Mutating an antibody Fv against an anti-sigma factor antagonist

An arginine at the very end of the target chain lies among all three heavy-chain loops of the starting antibody, offering a positive charge, hydrogen bond donors and a long side chain to pack against. The target is an anti-sigma factor antagonist from Bacillota. All structures and changes in binding described here are predicted, not measured.

Target sequence: MEINAKSADRKLLLELSGEIDHHGARDALRELELAVDAALPARLVLDMTGVTFMDSSGIALILRAQQRMQLLDGSVLVCNVPPQARRVLDAAGVGRLVTIR

Starting Fv: VH: QVQLVQSGAEVKKPGASVKVSCKASGYTFTDYYINWMRQAPGQGLEWMGWILVDVGKTTYADKFQGRVTFTLDTSISTAYMELSRLRSDDTAVYYCARIPLYISEVNAFDIWGQGTLVTVSS VL: DVVMTQSPLSLPVTLGQPASISCRSSQSLSVGGGISSLHWYLQKPGQSPQLLIYEGSNRFSGVPDRFSGSGSGTDFTLKISRVEAEDVGVYYCMQSYLQPLTFGQGTKLEIK

Modelled complex:
């Protein structure tokens, strides 16, 4: 799993790619938290276009991102969710906490 | 008043490009996506893609990938759609519409532009 | 792609009578919590589409209460309890669950 970060004007875009599973989720969370702490964004966008698979580790990653952004009084958008990942997020009710597009 | 106002009708020849503008007013432009749809004469609606105004991230429907480009000028709250290598079957009314980023908003196209007729003929 | 199928495609109706439009999706549009990513629009003659119902059953602001949406999963219905002259136009369902966003074929409502 890889994260590509783009930052400008208190906005942070994280482009996620590969598989979001237990194996890679810990390092991905660390990268996400470092990017958020460096940028201190008002808005975080998680672009899932490149995600090929996601399990419950992806839910945890997104919820931790939301939690950190709440501390910054900011918002999180999850976008471009592939079909398999969308079903995982829906089953957990993540759309009640963050906008999923 | 919240509105999206599009540029005027255009007549183009096959192989040319067209750029349609969509100017937003009455709301915070960066709180929404701008979506682009088209409607051929007497036909239904077709989604072309969207641009996330906040960060400039574009997503194109596969059918249009490689021919369409969405851009922004946030200083004048305007989105643009450019379609290249036009064919006669690109003759349609092109619409912009917004959808909000935030959970507490209406999660549908609540405001549409008035439409822009693009005619492609030899 | 999610295929959206509307029926009927042509709906002649007598003024003051009820009308019903069906929309079926090729896969479930449920996003949990009783919410569906299914929306209804009306395109009046010569106009752009306007939102009527969002997320299956929520009436958009300013839409008369004679319009109602129902259904879940793959089967959805738009109802007009008493058709009025201003209701003439083409009705579209749209799904926003998966990309590409897709519309039904449209249902043309006309007064007999």
């Amino acid at each position: 799993m890889e994260i590509n970060a783009k930052s400008a004007d208190r906005k942070l875009l994280l482009e996620l790619s590969g598989e979001i599973d237990h194996h890679g989720a810990r390092d991905a969370l660390r990268e996400l938290e470092l990017a958020v702490d460096a940028a201190l964004p008002a808005r975080l966008v998680l672009d899932m276009t490149g995600v090929t698979f996601m399990d419950s580790s992806g839910i945890a990653l997104i919820l931790r991102a939301q939690q950190r952004m709440q501390l910054l009084d900011g918002s999180v958008l999850v976008c471009n969710v592939p079909p398999q990942a969308r079903r995982v997020l829906d089953a957990a009710g993540v759309g009640r906490l963050v906008t999923i597009r | 008043q919240v509105q999206l106002v599009q540029s005027g009708a255009e007549v183009k020849k096959p192989g040319a490009s067209v750029k349609v503008s969509c100017k937003a007013s009455g709301y915070t432009f960066t709180d929404y996506y701008i979506n682009w749809m088209r409607q051929a004469p007497g036909q239904g609606l077709e989604w072309m893609g969207w641009i996330l105004v906040d960060v400039g991230k574009t997503t194109y429907a596969d059918k249009f990938q490689g021919r369409v480009t969405f851009t922004l000028d946030t200083s004048i709250s305007t989105a643009y759609m450019e379609l290249s290598r036009l064919r006669s079957d690109d003759t349609a009314v092109y619409y912009c519409a917004r959808i909000p980023l935030y959970i507490s908003e209406v999660n549908a196209f609540d405001i549409w532009g008035q439409g822009t007729l693009v005619t492609v003929s030899s | 792609d999610v295929v959206m199928t509307q029926s009927p495609l042509s709906l002649p109706v007598t003024l003051g009578q009820p009308a019903s439009i069906s929309c079926r999706s090729s896969q479930s549009l449920s996003v949990g919590g009783g919410i569906s990513s299914l929306h209804w629009y009306l395109q009046k003659p010569g106009q752009s589409p306007q939102l009527l119902i969002y997320e299956g059953s929520n009436r958009f602001s300013g839409v008369p209460d004679r319009f109602s949406g129902s259904g879940s999963g793959t089967d959805f219905t738009l109802k007009i309890s008493r058709v009025e002259a201003e209701d003439v136009g083409v009705y579209y369902c749209m799904q926003s669950y998966l990309q590409p966003l897709t519309f039904g074929q449209g249902t043309k409502l006309e007064i007999k």

Antibody residues carry H: for the heavy chain or L: for the light chain, and target residues have no prefix. Numbering is sequential along each chain.

At the start, H:Tyr33 and H:Trp50 rest against that terminal arginine, Arg101. CDR-H2 covers Val45 and Leu77 on the target's strands and forms salt bridges around them, while CDR-H3 runs along the segment around Thr99. The light chain meets the helix bearing Arg86, Arg87 and Asp90.

The binder bearing H:Ile103Gln is predicted to engage the target about as tightly as the starting design. In CDR-H3, isoleucine lies against Leu97, Val98 and Thr99. Glutamine keeps the Thr99 contacts and hydrogen bonds to the backbone of Gly95 and Val98, while H:Leu101 loses its backbone bond to Thr99. Polar gains seem to balance the losses, and isoleucine stays.

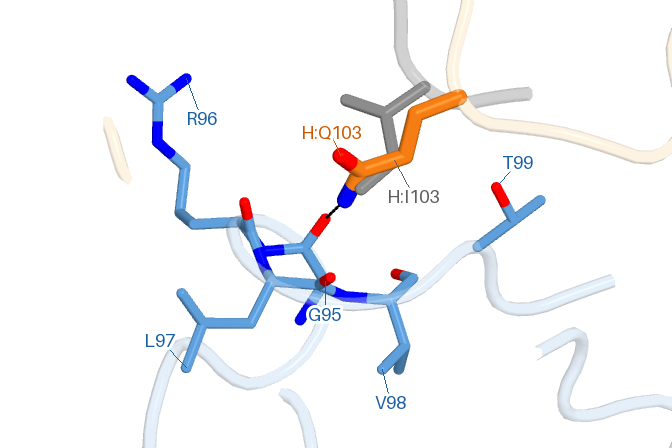
H:Ile103Gln is shown with the old side chain in gray, the new one in orange and target residues Gly95 to Thr99 in blue. The close-ups each come from a single predicted structure, whose polar contacts are dashed; some don't hold up in repeat predictions, and the text doesn't count them.

The L:Leu98Trp variant, modelled with the target, is seemingly a much weaker binder. This CDR-L3 leucine sits against Pro83 and Arg86 on the helix. With tryptophan, no reliable complex emerges, so its contacts are unknown. The double ring may be too bulky for the space, and it is not kept.

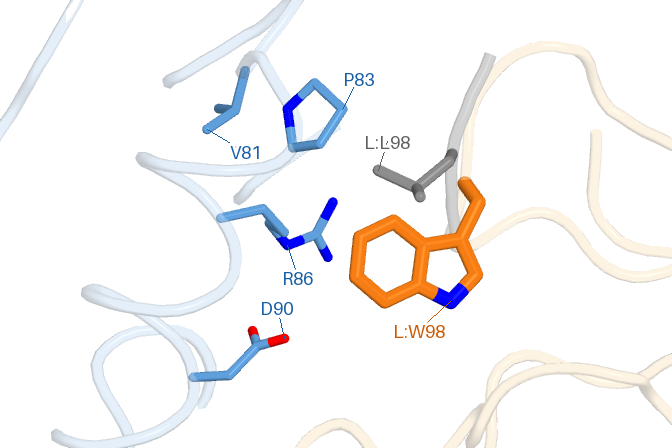
L:Leu98Trp is shown beside Pro83, Arg86 and Asp90.

Introducing H:Lys57Gly and H:Ile103Leu is expected to lower binding sharply. Glycine removes the CDR-H2 charge that pairs with Glu15 and Asp47, and leucine reshapes the side chain facing Leu97 and Val98. The variant cannot be placed with confidence and is dropped. Losing the salt bridges is the more drastic chemical change, though this pair alone cannot assign the blame.

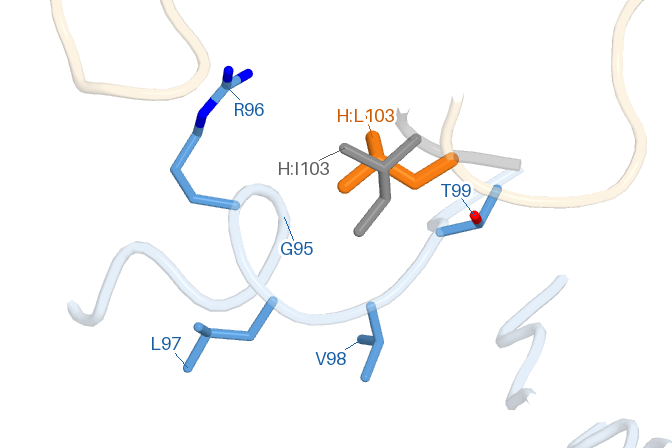
H:Ile103Leu is shown along Gly95 to Thr99.

The computed outcome of H:Pro100Tyr with L:Gln99Thr is a large loss. The CDR-H3 proline bonds to Arg101 through its backbone, and the CDR-L3 glutamine hydrogen bonds to Asn80. How the variant would sit is uncertain. Removing proline may loosen the loop, and threonine may be too short to reach its partner. Neither is kept.

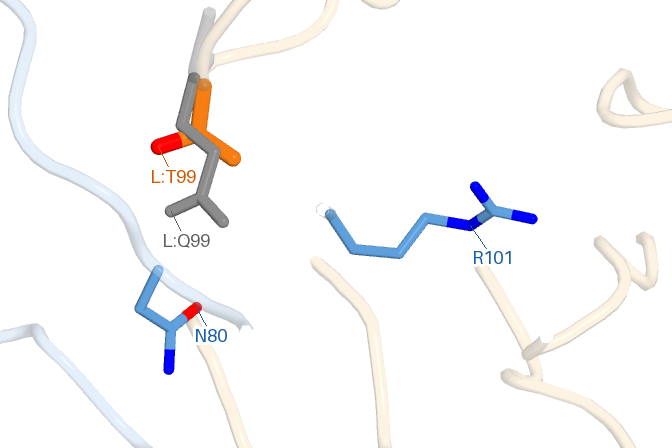
L:Gln99Thr is laid onto the earlier design's pose, near Asn80 and Arg101.

In silico, H:Tyr102Ser should lower affinity for the target. The tyrosine in CDR-H3 leans on Ser75, whereas serine only grazes Thr99. A small side chain apparently cannot cover the surface that the aromatic ring does, so tyrosine stays.

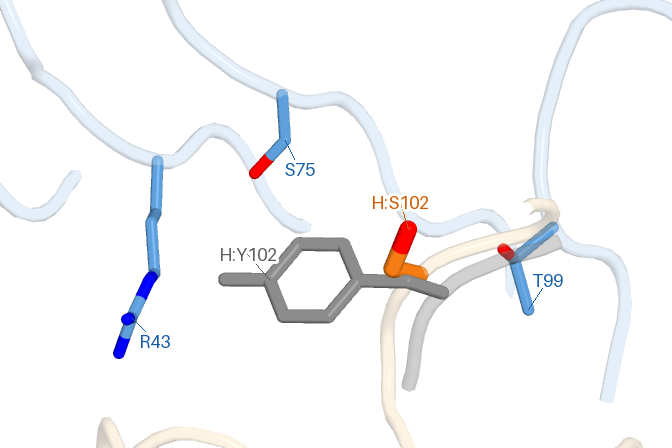
H:Tyr102Ser is shown with Arg43, Ser75 and Thr99.

The binder bearing H:Leu101Ile and H:Asn107Lys is predicted to engage the target far less tightly than the best design so far, still the starting one. In CDR-H3, the leucine backbone bonds to Thr99 and the asparagine bonds to Arg101. The variant has no dependable bound structure, but a lysine beside Arg101 plausibly brings repulsion, and isoleucine's branching near the backbone could strain the loop. Both are discarded.

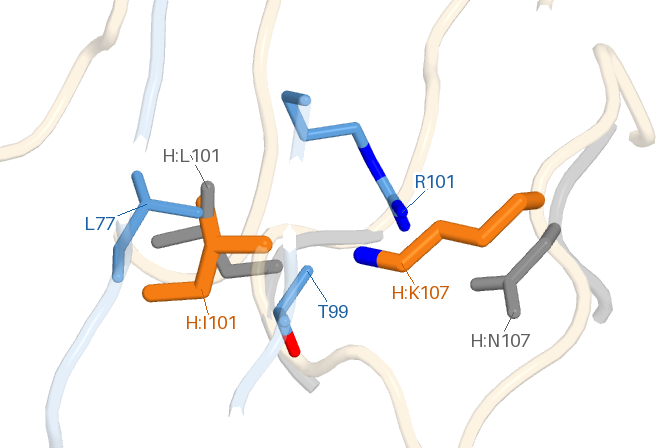
H:Leu101Ile and H:Asn107Lys are laid onto the earlier design's pose, near Leu77, Thr99 and Arg101.

The L:Val31Thr variant, modelled in complex, is seemingly a stronger binder and becomes the best design so far. This CDR-L1 position only brushes Arg86 and Asp90, before and after, so the contacts do not explain the gain. A hydroxyl in place of a methyl may simply suit the charged surroundings.

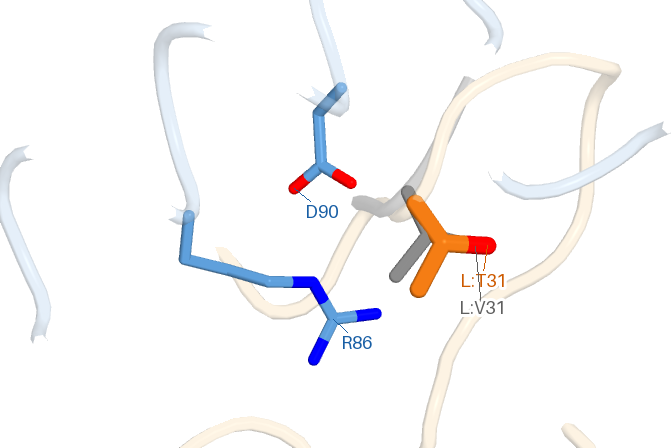
L:Val31Thr is shown near Arg86 and Asp90.

Introducing H:Leu101Ala and L:Ser96Asp is expected to raise binding greatly, and both are carried forward. In CDR-L3, serine has no steady partner, but aspartate forms a salt bridge with Arg101. Alanine gives up the backbone bond to Thr99 and only skims that residue and Leu77. Its neighbor H:Tyr102 trades a hydrogen bond to Arg43 for packing against Arg43, Ser75 and Val76. Meanwhile, H:Asp54 loses its salt bridge to Arg43, and H:Val55 leaves Lys11. The gain could come from the new charge pair, from extra room for the tyrosine, or from both.

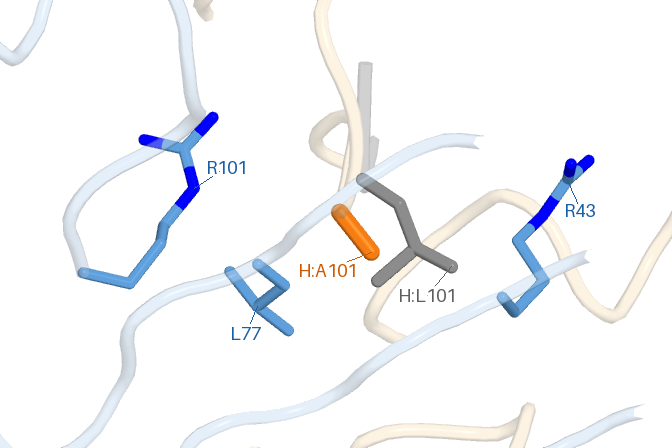
H:Leu101Ala is shown with Arg43, Leu77 and Arg101.

The computed outcome of H:Pro100Asp with H:Ala101Glu is a large loss, and the pair is dropped. Aspartate retains the backbone bond to Arg101, glutamate gains a salt bridge to Arg43, and H:Asn107 gains a hydrogen bond to Arg101. However, H:Tyr102 comes away from Ser75 and Val76. Matching charges seemingly cannot make up for disturbing the loop's shape and packing.

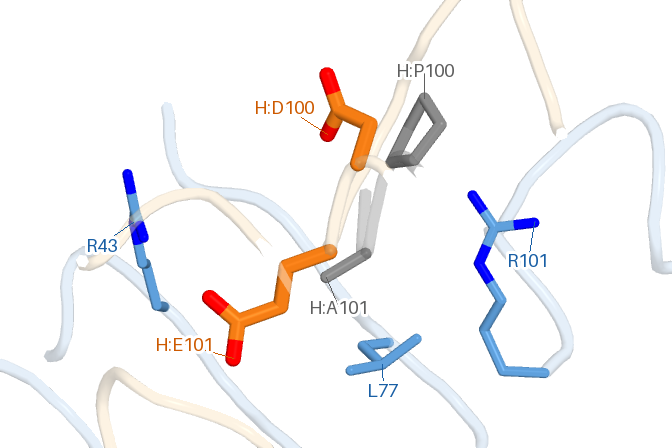
H:Pro100Asp and H:Ala101Glu are shown with Arg43, Leu77 and Arg101.

In silico, H:Tyr33Ile with H:Leu52Ile should raise affinity, and both join the best design so far. In CDR-H1, H:Ile33 keeps the packing against Arg101 but releases Leu77. In CDR-H2, H:Ile52 holds Leu77 and shifts from Val45 to Cys79. H:Asp54 regains its packing and salt bridge with Arg43, and H:Val55 reaches Leu13, although L:Asp96 loses its bridge to Arg101. Together the isoleucines appear to seat the heavy chain better on the strands.

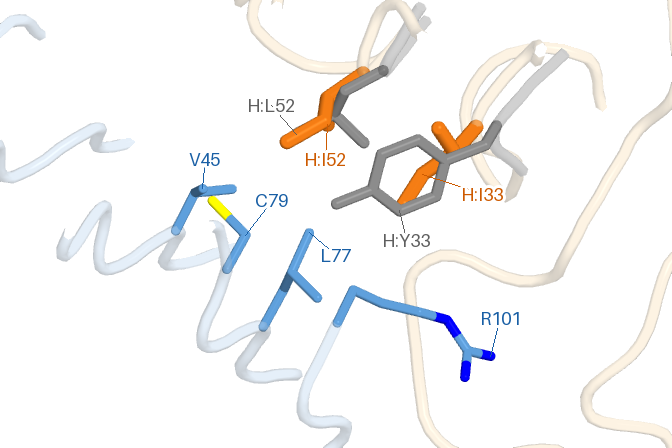
H:Tyr33Ile and H:Leu52Ile are shown with Val45, Leu77, Cys79 and Arg101.

The binder bearing H:Trp50Val is predicted to engage the target about as tightly as the best design so far. Valine loses the CDR-H2 tryptophan's contact with Arg101. Elsewhere, H:Ile52 meets Val45, H:Lys57 packs against Asp47, and the H:Thr30 backbone bonds to Arg43, which may compensate. Tryptophan is retained.

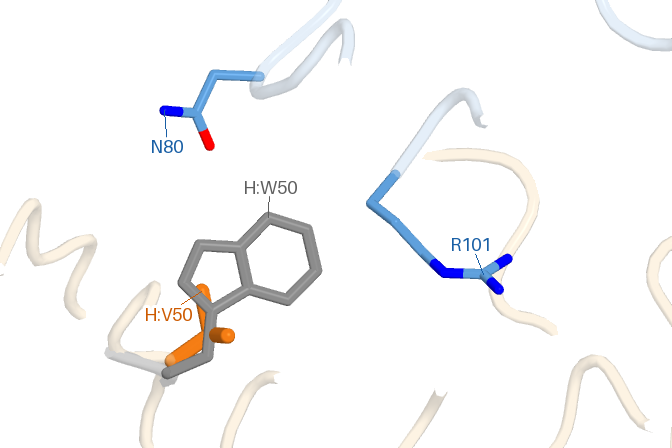
H:Trp50Val is shown near Asn80 and Arg101.

The variant with H:Tyr102Arg and L:Thr31Ser, modelled in complex, is seemingly a weaker binder and is set aside. The tyrosine by now spans Arg43, Ser75, Val76 and Leu77. Arginine keeps the backbone bond to Thr99 but packs only against Arg43, bringing like charges together, and H:Ile103 slips off Leu97. Serine, like threonine, hardly touches the helix. The contacts point to the arginine, though the serine may contribute.

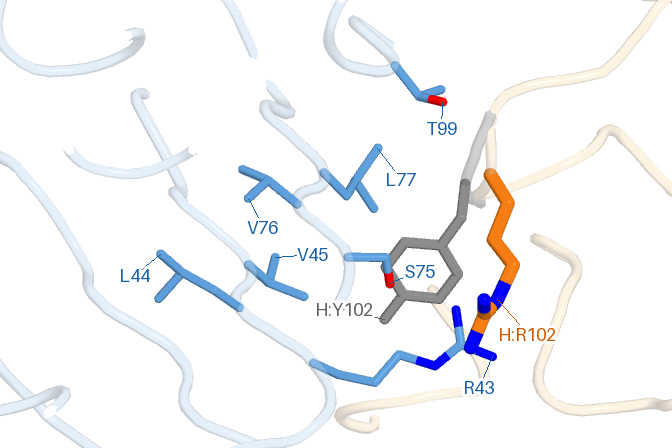
H:Tyr102Arg is shown with Arg43, Ser75, Val76, Leu77 and Thr99.

Introducing H:Ala101Arg and L:Ser28Arg is expected to lower binding severely. The alanine sits lightly by Leu77 and Thr99, and the CDR-L1 serine bonds through its backbone to Arg87. No trustworthy complex is obtained for the variant. Long positive side chains probably fit poorly against this arginine-rich surface, and neither is adopted.

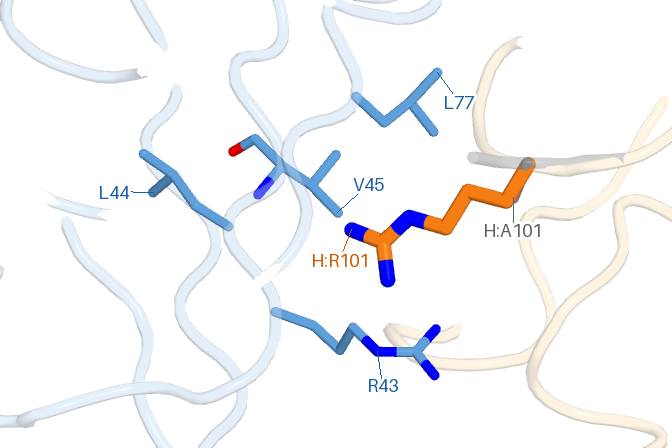
H:Ala101Arg is laid onto the earlier design's pose, near Arg43, Val45 and Leu77.

The computed outcome of H:Ile33Tyr with L:Thr31Val, which restores two starting residues, is a loss. Tyrosine again touches Leu77 as well as Arg101, and the L:Asp96 salt bridge returns, while valine remains at the edge of the helix. Packing is lost between H:Asp54 and Arg43, H:Val55 and Leu13, and H:Asn107 and Arg101. The result supports keeping H:Ile33 and L:Thr31 without separating their effects.

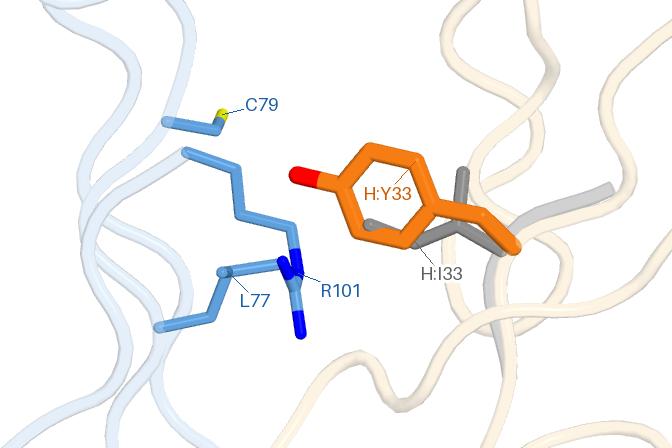
H:Ile33Tyr is shown with Leu77, Cys79 and Arg101.

In silico, H:Asp31Phe with L:Ser37Met should leave affinity about the same. In CDR-H1, phenylalanine replaces a salt bridge to Arg43 with packing, a plausible exchange because aromatic rings lie well against arginine. In CDR-L1, methionine extends serine's faint contact with Arg86 to Ile100 and Arg101. H:Asn107 loses its packing against Arg101, and L:Gln27 its bond to Arg87. Neither mutation is taken up.

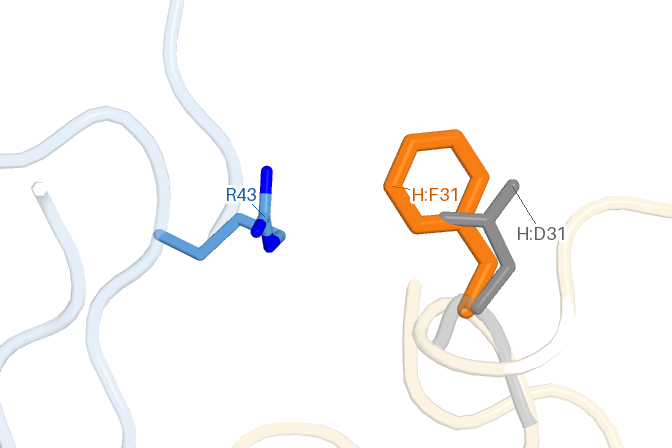
H:Asp31Phe is shown beside Arg43.

The binder bearing H:Val55Tyr and H:Ala101Thr is predicted to engage the target far less tightly than the best design so far. Tyrosine keeps valine's contacts with Leu13 and Val45, adds Lys11 and bonds to the Arg43 backbone. Threonine, like alanine, makes only glancing contact. Yet H:Ile52 loses Leu77 and Cys79, and H:Asp54 no longer packs against Arg43. Added bulk at either position may lift CDR-H2 off the hydrophobic patch, and both mutations are dropped.

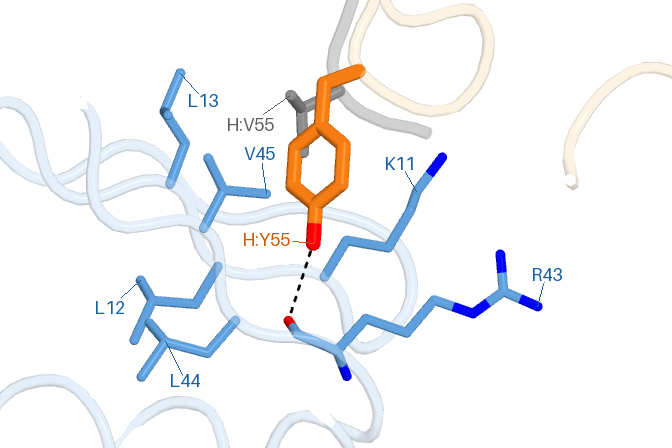
H:Val55Tyr is shown with Lys11, Leu13, Arg43 and Val45.

The variant with H:Ile103Leu and L:Ile35Thr, modelled in complex, is seemingly no different as a binder and is not carried forward. Leucine reproduces isoleucine's packing against Leu97 and Val98 and its backbone bond to Thr99. The CDR-L1 position has no lasting target contact with either side chain. This tolerance suggests that H:Lys57Gly caused the earlier loss when paired with H:Ile103Leu, although the surrounding sequence has since changed.

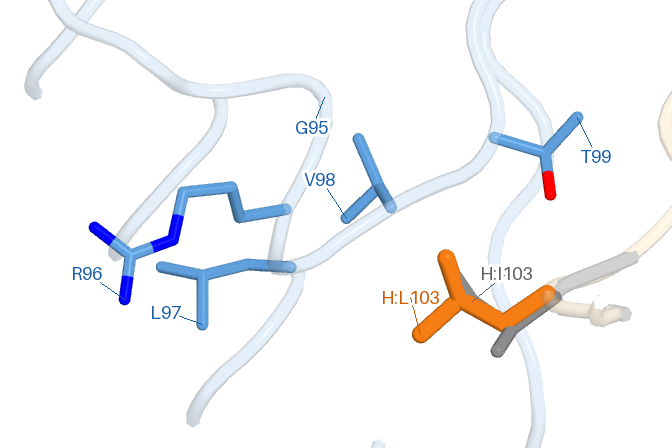
H:Ile103Leu is shown with Leu97, Val98 and Thr99.

Introducing L:Gln99Asn is expected to leave binding intact. Asparagine is a methylene shorter than glutamine but still hydrogen bonds to Asn80, so either amide appears to serve. Glutamine stays.

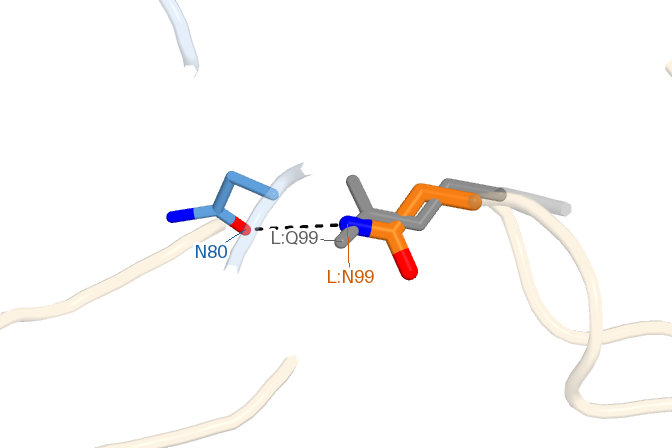
L:Gln99Asn is shown beside Asn80.

The best design overall carries H:Tyr33Ile, H:Leu52Ile, H:Leu101Ala, L:Val31Thr and L:Ser96Asp. Its interface is modelled with confidence, and it is predicted to bind far better than the start.

Final Fv: VH: QVQLVQSGAEVKKPGASVKVSCKASGYTFTDYIINWMRQAPGQGLEWMGWIIVDVGKTTYADKFQGRVTFTLDTSISTAYMELSRLRSDDTAVYYCARIPAYISEVNAFDIWGQGTLVTVSS VL: DVVMTQSPLSLPVTLGQPASISCRSSQSLSTGGGISSLHWYLQKPGQSPQLLIYEGSNRFSGVPDRFSGSGSGTDFTLKISRVEAEDVGVYYCMQDYLQPLTFGQGTKLEIK

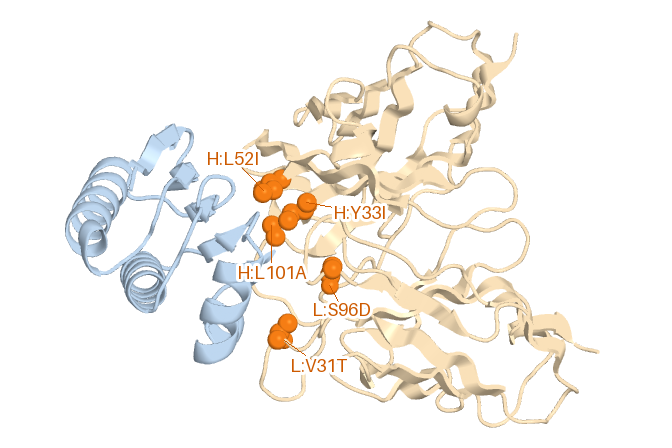
The whole final complex is shown with the target in pale blue, the binder in pale orange and the side chains that differ from the start as orange spheres.

On this target's strands, the predictions favor compact hydrophobic side chains ringed by complementary charges. H:Ile52 and H:Val55 cover Leu13, Val45, Leu77 and Cys79. Around them, H:Asp54 pairs with Lys11 and Arg43, and H:Lys57 with Glu15 and Asp47. Arg101 is enclosed by H:Ile33, H:Trp50, H:Ile99 and H:Asn107, although the tryptophan appears replaceable. L:Asp96 belongs to a favorable pair of mutations, but its salt bridge is absent from the final model.

In CDR-H3, they favor H:Pro100, a small H:Ala101, an aromatic H:Tyr102 and backbone bonds to Thr99 and Arg101, with the caveat that the proline and alanine are tested only alongside other mutations. H:Ile103 is more forgiving, accepting leucine or glutamine. On the light chain, the favored design keeps L:Tyr97 against Arg86, Arg87 and Asp90, leucine at L:Leu98 against Pro83, an amide facing Asn80, and the polar L:Thr31 at the rim.

The predictions argue against new positive charges near the target's arginines, against removing H:Lys57 or the H:Tyr102 ring, and against extra bulk at L:Leu98 and probably at H:Val55 or H:Ala101. On this surface, a new salt bridge or hydrogen bond seems a poor trade when it costs the packing across Ser75 to Cys79.